Fitting a nanobody to an Imm33-like domain-containing protein

The surface in question, on an Imm33-like domain-containing protein, is a patch of beta strands bordered by loops and a little helix. The strands offer aromatic, aliphatic and charged side chains, and the border is rich in acidic ones. All structures and binding outcomes here are computed predictions, not measurements.

Target sequence: MQEFIEEQKLLCEEFDSAYIKVNADDEVAIAVQTLDREPIVGIRKKVEAGSKVAWYIYGGELDEGEENLFEIVTITQLLEIFPDVMPYLALEEGFRFMIDQDDYEDVWKADS

Starting nanobody sequence: EVQLVESGGGLVQAGGSLRLSCVASGISIEGHQLAWYRQPPGNERDWVATIRLEKKLYADSVKGRFTVSRDNAKNTLYLQMNSLEPEDTATYYCWDLDAEIWGQGTLVTVSS

The predicted pose of the binder on its target:
Amino acid sequence: MQEFIEEQKLLCEEFDSAYIKVNADDEVAIAVQTLDREPIVGIRKKVEAGSKVAWYIYGGELDEGEENLFEIVTITQLLEIFPDVMPYLALEEGFRFMIDQDDYEDVWKADS
Amino acid sequence: EVQLVESGGGLVQAGGSLRLSCVASGISIEGHQLAWYRQPPGNERDWVATIRLEKKLYADSVKGRFTVSRDNAKNTLYLQMNSLEPEDTATYYCWDLDAEIWGQGTLVTVSS
Repeated sequence: MQEFIEEQKLLCEEFDSAYIKVNADDEVAIAVQTLDREPIVGIRKKVEAGSKVAWYIYGGELDEGEENLFEIVTITQLLEIFPDVMPYLALEEGFRFMIDQDDYEDVWKADS
Repeated sequence: EVQLVESGGGLVQAGGSLRLSCVASGISIEGHQLAWYRQPPGNERDWVATIRLEKKLYADSVKGRFTVSRDNAKNTLYLQMNSLEPEDTATYYCWDLDAEIWGQGTLVTVSS
């Protein structure tokens, strides 16, 4: 956790995002079965009333119906599953990222 | 009103080619992640191709035969489909991931 804080702040500064602290008990939605696909995509959505989940993380592109592959995990669990996404998780609502194993990185905020 | 409108579908013999267009209005597509999906008769919508900036991704079933592109000045997404097979018969939809909007679809029928 502590090893990502500086990188998270630097990314937020680089992409003009507010810094949203990432806590170990925070939850993300992740489609673990898709993580062998590239690129890895993350989307930070608005948190709706009654939900704790903002980030949705998956590999490649999803076919219709594959949204049921998302599982809710804590940040602690995410560190064991796929730590490569940790630097991006402090980006504010509306941000998206796309990364792959060839050092590809694309970060942007969706149009409002 | 934000809209995506596909065109260019039709009947074509196996081995033929078609180019689909998806014209956006009410938003600019520049900088958006855009995709083509297709829905074969009686089936779910399957992913076909994605474009973000210069990054292009293809489903294995169309790789080498289909090319996705965009023209920001015309606010248009394209899908060039070569070496068409009967299995490519479907309604083709464009999807704007950033705007979270679907087009209405254009039917492609490939006869043997």

Numbering runs sequentially along each chain and follows no antibody scheme. Each candidate adds one substitution to the template, the best design so far. The first template is the starting nanobody, which has no reliable placement on the target, so its contacts are unknown.

D98F replaces an acid in the binder's CDR3 loop with an aromatic ring. Is it favourable or unfavourable for predicted binding?

Result: Unfavourable. The candidate also lacks a reliable placement, so no contacts explain the drop. The template stays.

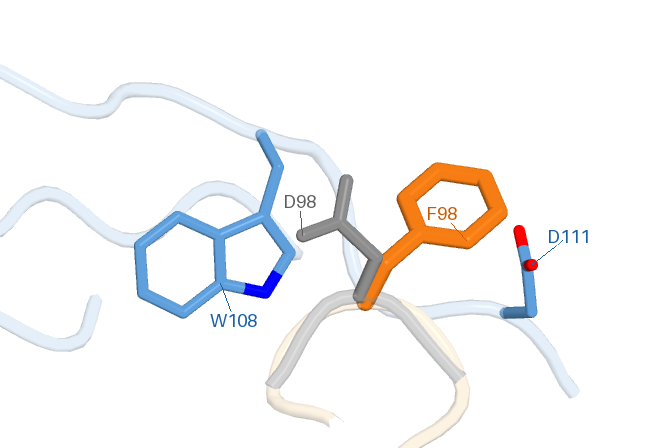
D98F near target W108 and D111, with the old binder overlaid on the new pose, the old side chain gray, the new one orange and target residues blue. Throughout, dashed lines are the polar contacts of just the one model drawn; the text goes by what most predictions agree on, which may be fewer bonds.

E100W puts a bulky tryptophan in place of another CDR3 acid. Does it cost anything in predicted binding?

Result: Yes, some is lost. The binder's position remains uncertain, and the substitution is dropped.

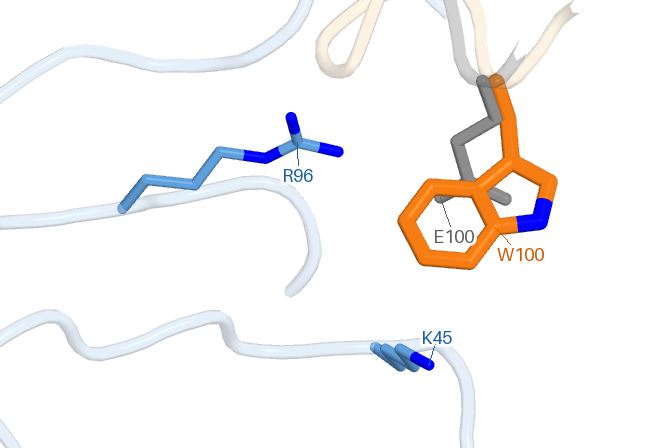
E100W with target K45 and R96.

R52E reverses a charge in the binder's CDR2. Does it raise, lower or preserve modelled binding?

Result: It lowers it. There is still no dependable complex to show why, and R52 stays.

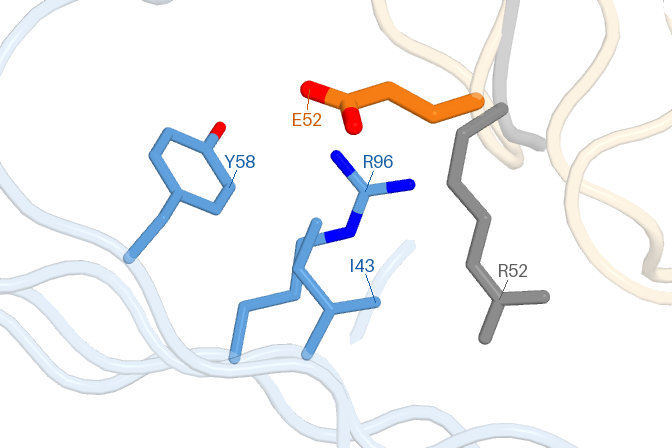
R52E near target I43, Y58 and R96, with the old binder overlaid on the new pose.

D98E keeps the CDR3 charge but lengthens the side chain by one carbon. Would you expect a gain or a loss for binding?

Result: Seemingly a loss, as computed. This candidate finds no settled site either and is set aside.

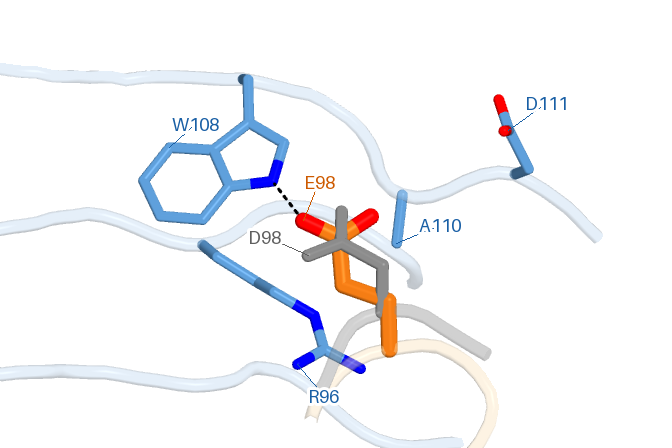
D98E with target R96, W108, A110 and D111.

L97N exchanges a hydrophobic CDR3 leucine for a polar amide of similar size. Would it hurt the binder's predicted grip?

Result: No, it improves it, and L97N enters the template. The binder now has a credible placement, with the backbone of its N97 hydrogen bonding to target R96. Because that bond does not use the new side chain, the benefit may be indirect, perhaps through the loop's shape.

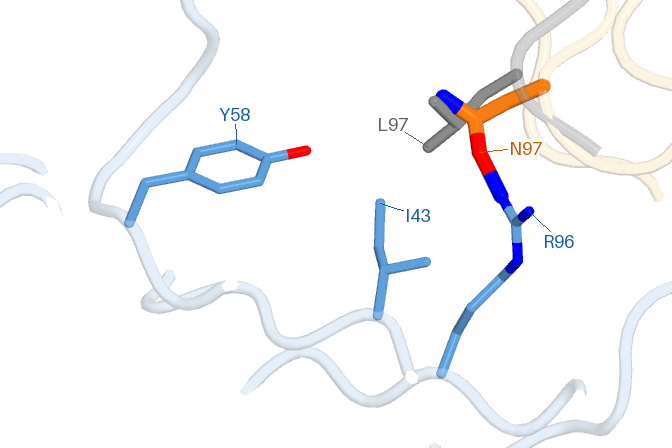
L97N with target I43, Y58 and R96.

H32R changes a CDR1 histidine that only grazes D111, in a target loop. Is the substitution favourable or unfavourable for modelled binding?

Result: Favourable, and H32R joins L97N in the template. Binder R32 forms a salt bridge with target D111, and elsewhere binder E100 gains one with target K45. Arginine is longer than histidine and more dependably positive, which probably suits this acidic edge.

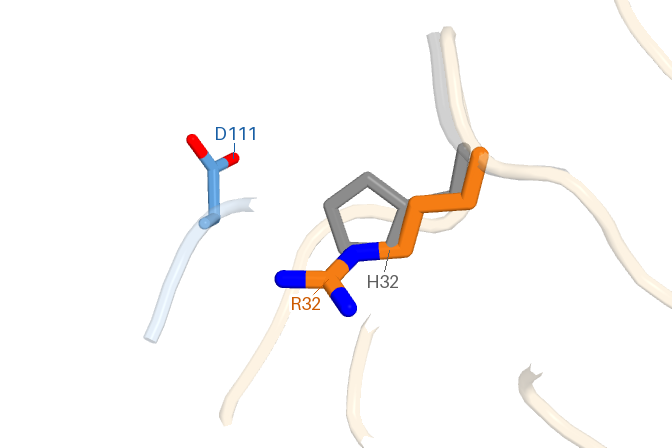
H32R with target D111.

R52N shortens and neutralises a CDR2 arginine that now rests against target M98 and W108 and forms a salt bridge with target D106. Does it cost any predicted binding?

Result: Yes, a great deal, so R52 stays. The candidate can no longer be placed reliably. Asparagine presumably lacks both the charge and the reach to engage these strand residues.

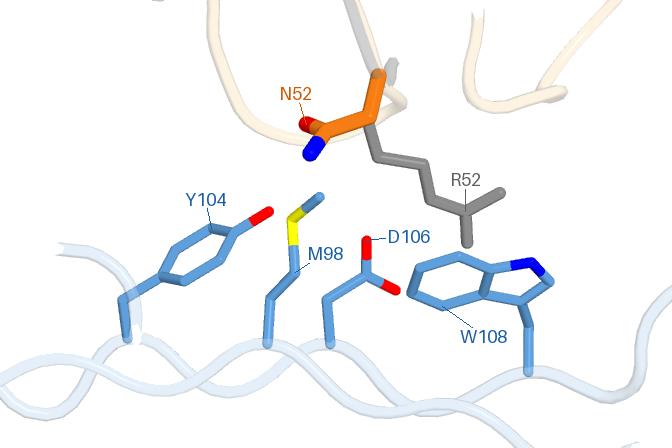
R52N overlaid on the template's pose, near target M98, D106 and W108.

D98E returns on the present template. Here binder D98 hydrogen bonds to target W108, lies against target A110 and uses its backbone to bond to target R96. Does the longer acid raise, lower or preserve computed binding?

Result: It lowers it sharply and is discarded. The complex becomes uncertain although the charge is unchanged, which suggests that this site depends on aspartate's shorter reach.

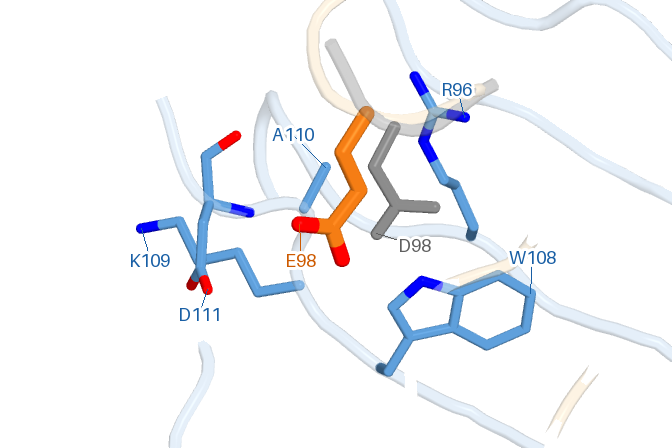
D98E overlaid on the template's pose, near target R96, W108 and A110.

L53A trims a CDR2 leucine that has only glancing contact with target D106. Would you call it a gain or a loss for predicted binding?

Result: Seemingly a large loss, with no trustworthy placement, and L53 is retained. So faint a contact does not explain the result. The leucine may help hold the loop that presents its neighbour R52.

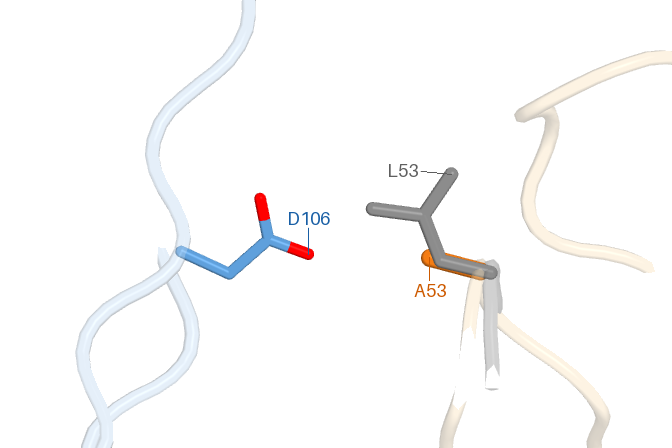
L53A overlaid on the template's pose, near target D106.

Q33Y replaces a CDR1 glutamine that hydrogen bonds to target E61 and sits against target M98. Would tyrosine hurt the modelled grip?

Result: No, it improves it greatly, and the template becomes H32R/Q33Y/L97N. Binder Y33 presses against target V41, E61, M98 and W108 and hydrogen bonds to target Y58 and E61. The ring likely covers the hydrophobic strand surface while the hydroxyl satisfies polar partners. The gain comes even though binder E100 loses its salt bridge to target K45.

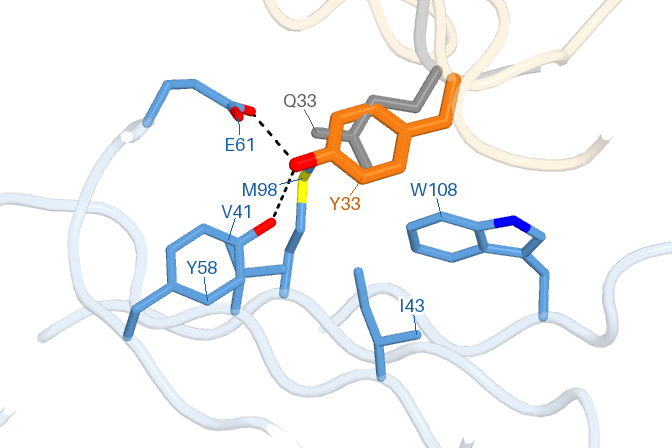
Q33Y with target V41, Y58, E61, M98 and W108.

R52W puts a large aromatic in place of the CDR2 arginine, which lies along target M98, D106 and W108 and pairs its charge with D106. Is this favourable or unfavourable for predicted binding?

Result: Strongly unfavourable, and the template stands. No clear binding position remains. Bulk apparently cannot stand in for a flexible, positively charged side chain.

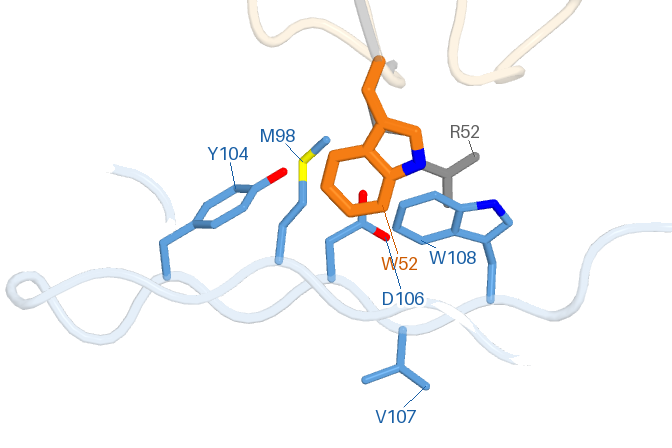
R52W overlaid on the template's pose, near target M98, D106 and W108.

K55L removes the charge from a CDR2 lysine that contacts target P39 and Y104 and forms a salt bridge with target D100. Does it cost anything in computed binding?

Result: No, the prediction is a gain, and K55L is carried forward. Binder L55 only brushes target P39, M98 and Y104, the salt bridge is gone, and binder Y33 no longer rests on target V41. These contacts do not account for the improvement. Possibly leucine is easier than a charged lysine to accommodate beside this largely nonpolar patch.

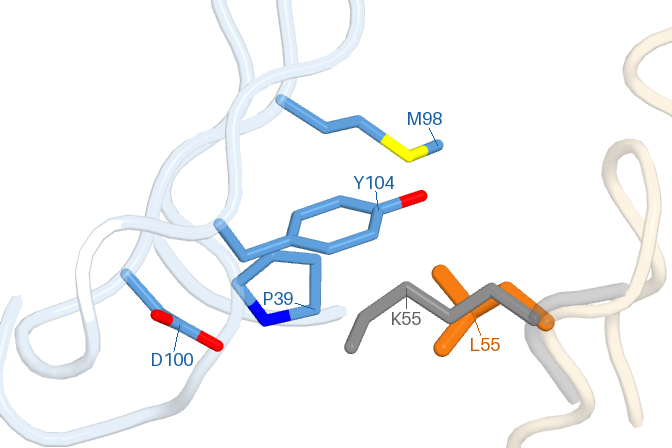
K55L with target P39, M98, D100 and Y104.

Y33N puts a small amide in place of the CDR1 tyrosine, which hydrogen bonds to target Y58 and E61 and lies against target E61, M98 and W108. Does it raise, lower or preserve predicted binding?

Result: It lowers it steeply, leaving the binder's position unresolved, and Y33 is kept. Asparagine can form hydrogen bonds, but it is probably too short to reach the same partners or cover the same surface.

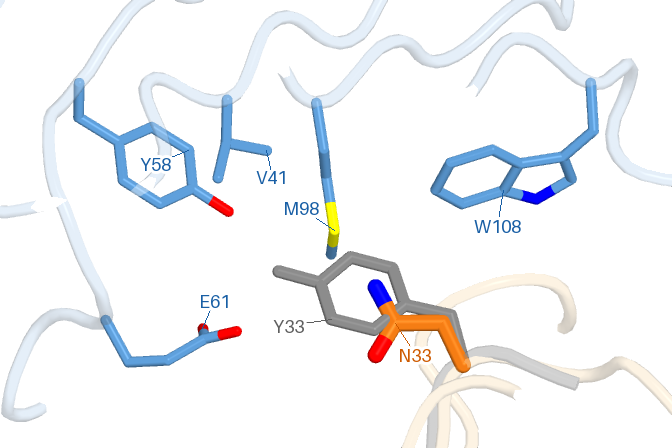
Y33N overlaid on the template's pose, near target Y58, E61, M98 and W108.

E100R reverses the charge of a CDR3 glutamate that now forms a salt bridge with target R96. Would you expect a gain or a loss for binding?

Result: Seemingly a heavy loss in the prediction, so E100 remains. The candidate has no dependable placement. A likely cause is that attraction turns into repulsion near target R96 and K45.

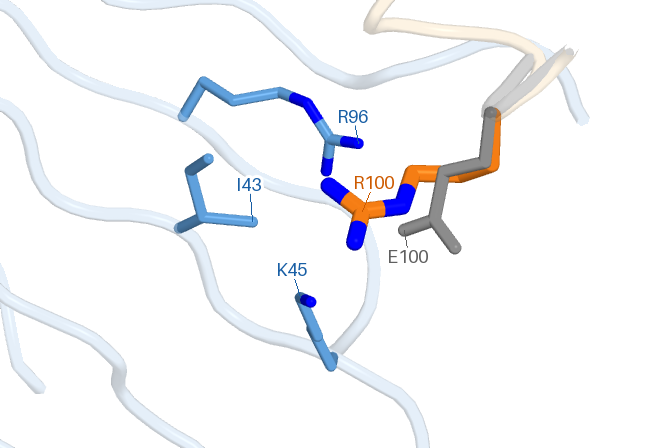
E100R overlaid on the template's pose, near target I43, K45 and R96.

R52M offers a long, flexible, uncharged side chain where the CDR2 arginine meets target M98 and W108 and pairs with target D106. Would it hurt the predicted grip?

Result: Yes, it weakens it severely, and the template is unchanged. Again no reliable complex emerges. Methionine could plausibly supply some of the packing, so the missing positive charge is the likeliest link among the replacements tried here.

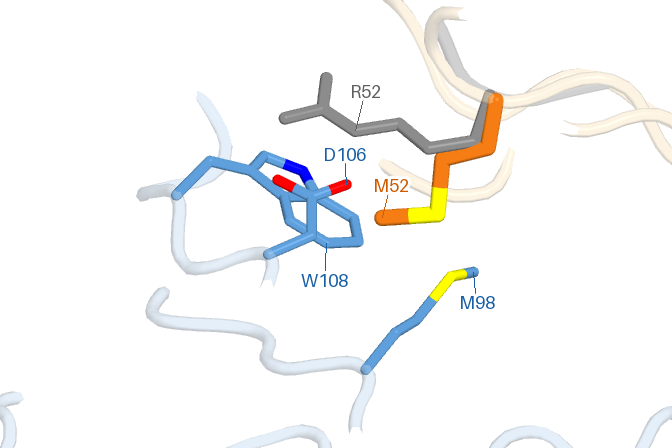
R52M overlaid on the template's pose, near target M98, D106 and W108.

L57Y enlarges a CDR2 leucine that leans on P39, in a target loop. Is it favourable or unfavourable for modelled binding?

Result: Very unfavourable, and L57 stays. Binder Y57 contacts target E38 and P39. Elsewhere, binder E44 and L55 gain packing against target E64 and Y104 respectively, and binder N97 gains a hydrogen bond to target R96. However, the hydrogen bonds from binder Y33 to target Y58 and from binder E44 to the backbone of target G65 disappear, as does the salt bridge from binder R45 to target E64. The larger ring may shift the binder enough to trade valuable polar contacts for less useful ones.

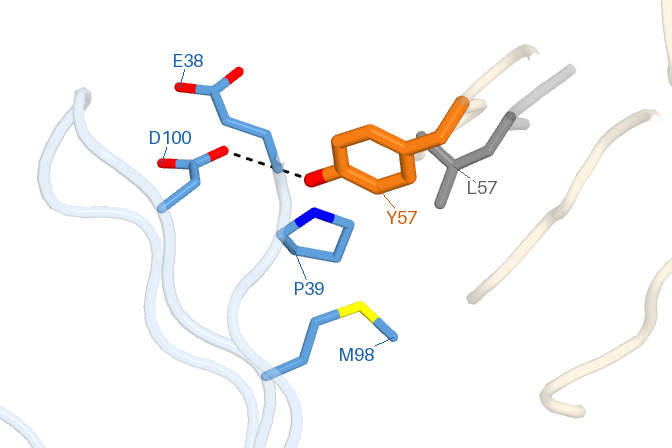
L57Y with target E38, P39, M98 and D100.

The best design overall is H32R/Q33Y/K55L/L97N. It is predicted to bind far better than the starting nanobody, and its interface is modelled with confidence.

Final sequence: EVQLVESGGGLVQAGGSLRLSCVASGISIEGRYLAWYRQPPGNERDWVATIRLELKLYADSVKGRFTVSRDNAKNTLYLQMNSLEPEDTATYYCWDNDAEIWGQGTLVTVSS

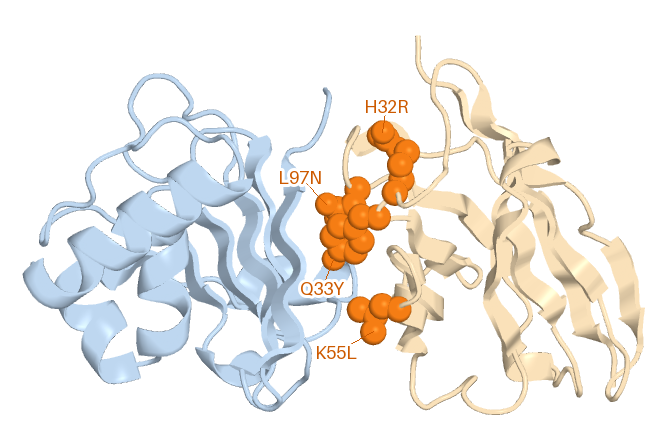
The whole final complex, with the target pale blue, the binder pale orange and the side chains that differ from the start as orange spheres.

On this target, the predictions favour a binder that covers the strand residues M98 and W108 with side chains that also make polar bonds. Tyrosine at binder position 33 does so while bonding to target Y58 and E61, and arginine at binder position 52 does so while pairing with target D106. Around them, the predictions favour binder R32 facing target D111, asparagine at binder position 97, and the binder acids D98 and E100 facing target R96. Leucine is the preferred residue among those tried at binder positions 53, 55 and 57.

The target stretch from E61 to G65 is held by binder T50 and the framework residues Y37, E44, R45 and W47, while binder D46 sits close to the like charge of target D63. No candidate tests these binder positions.

The predictions argue against replacing binder R52, shrinking Y33 or L53, lengthening D98, reversing the charge of E100 or enlarging L57 to tyrosine. They also caution against judging a design by its contacts alone: giving up a salt bridge can accompany a predicted gain, and adding packing can accompany a large predicted loss.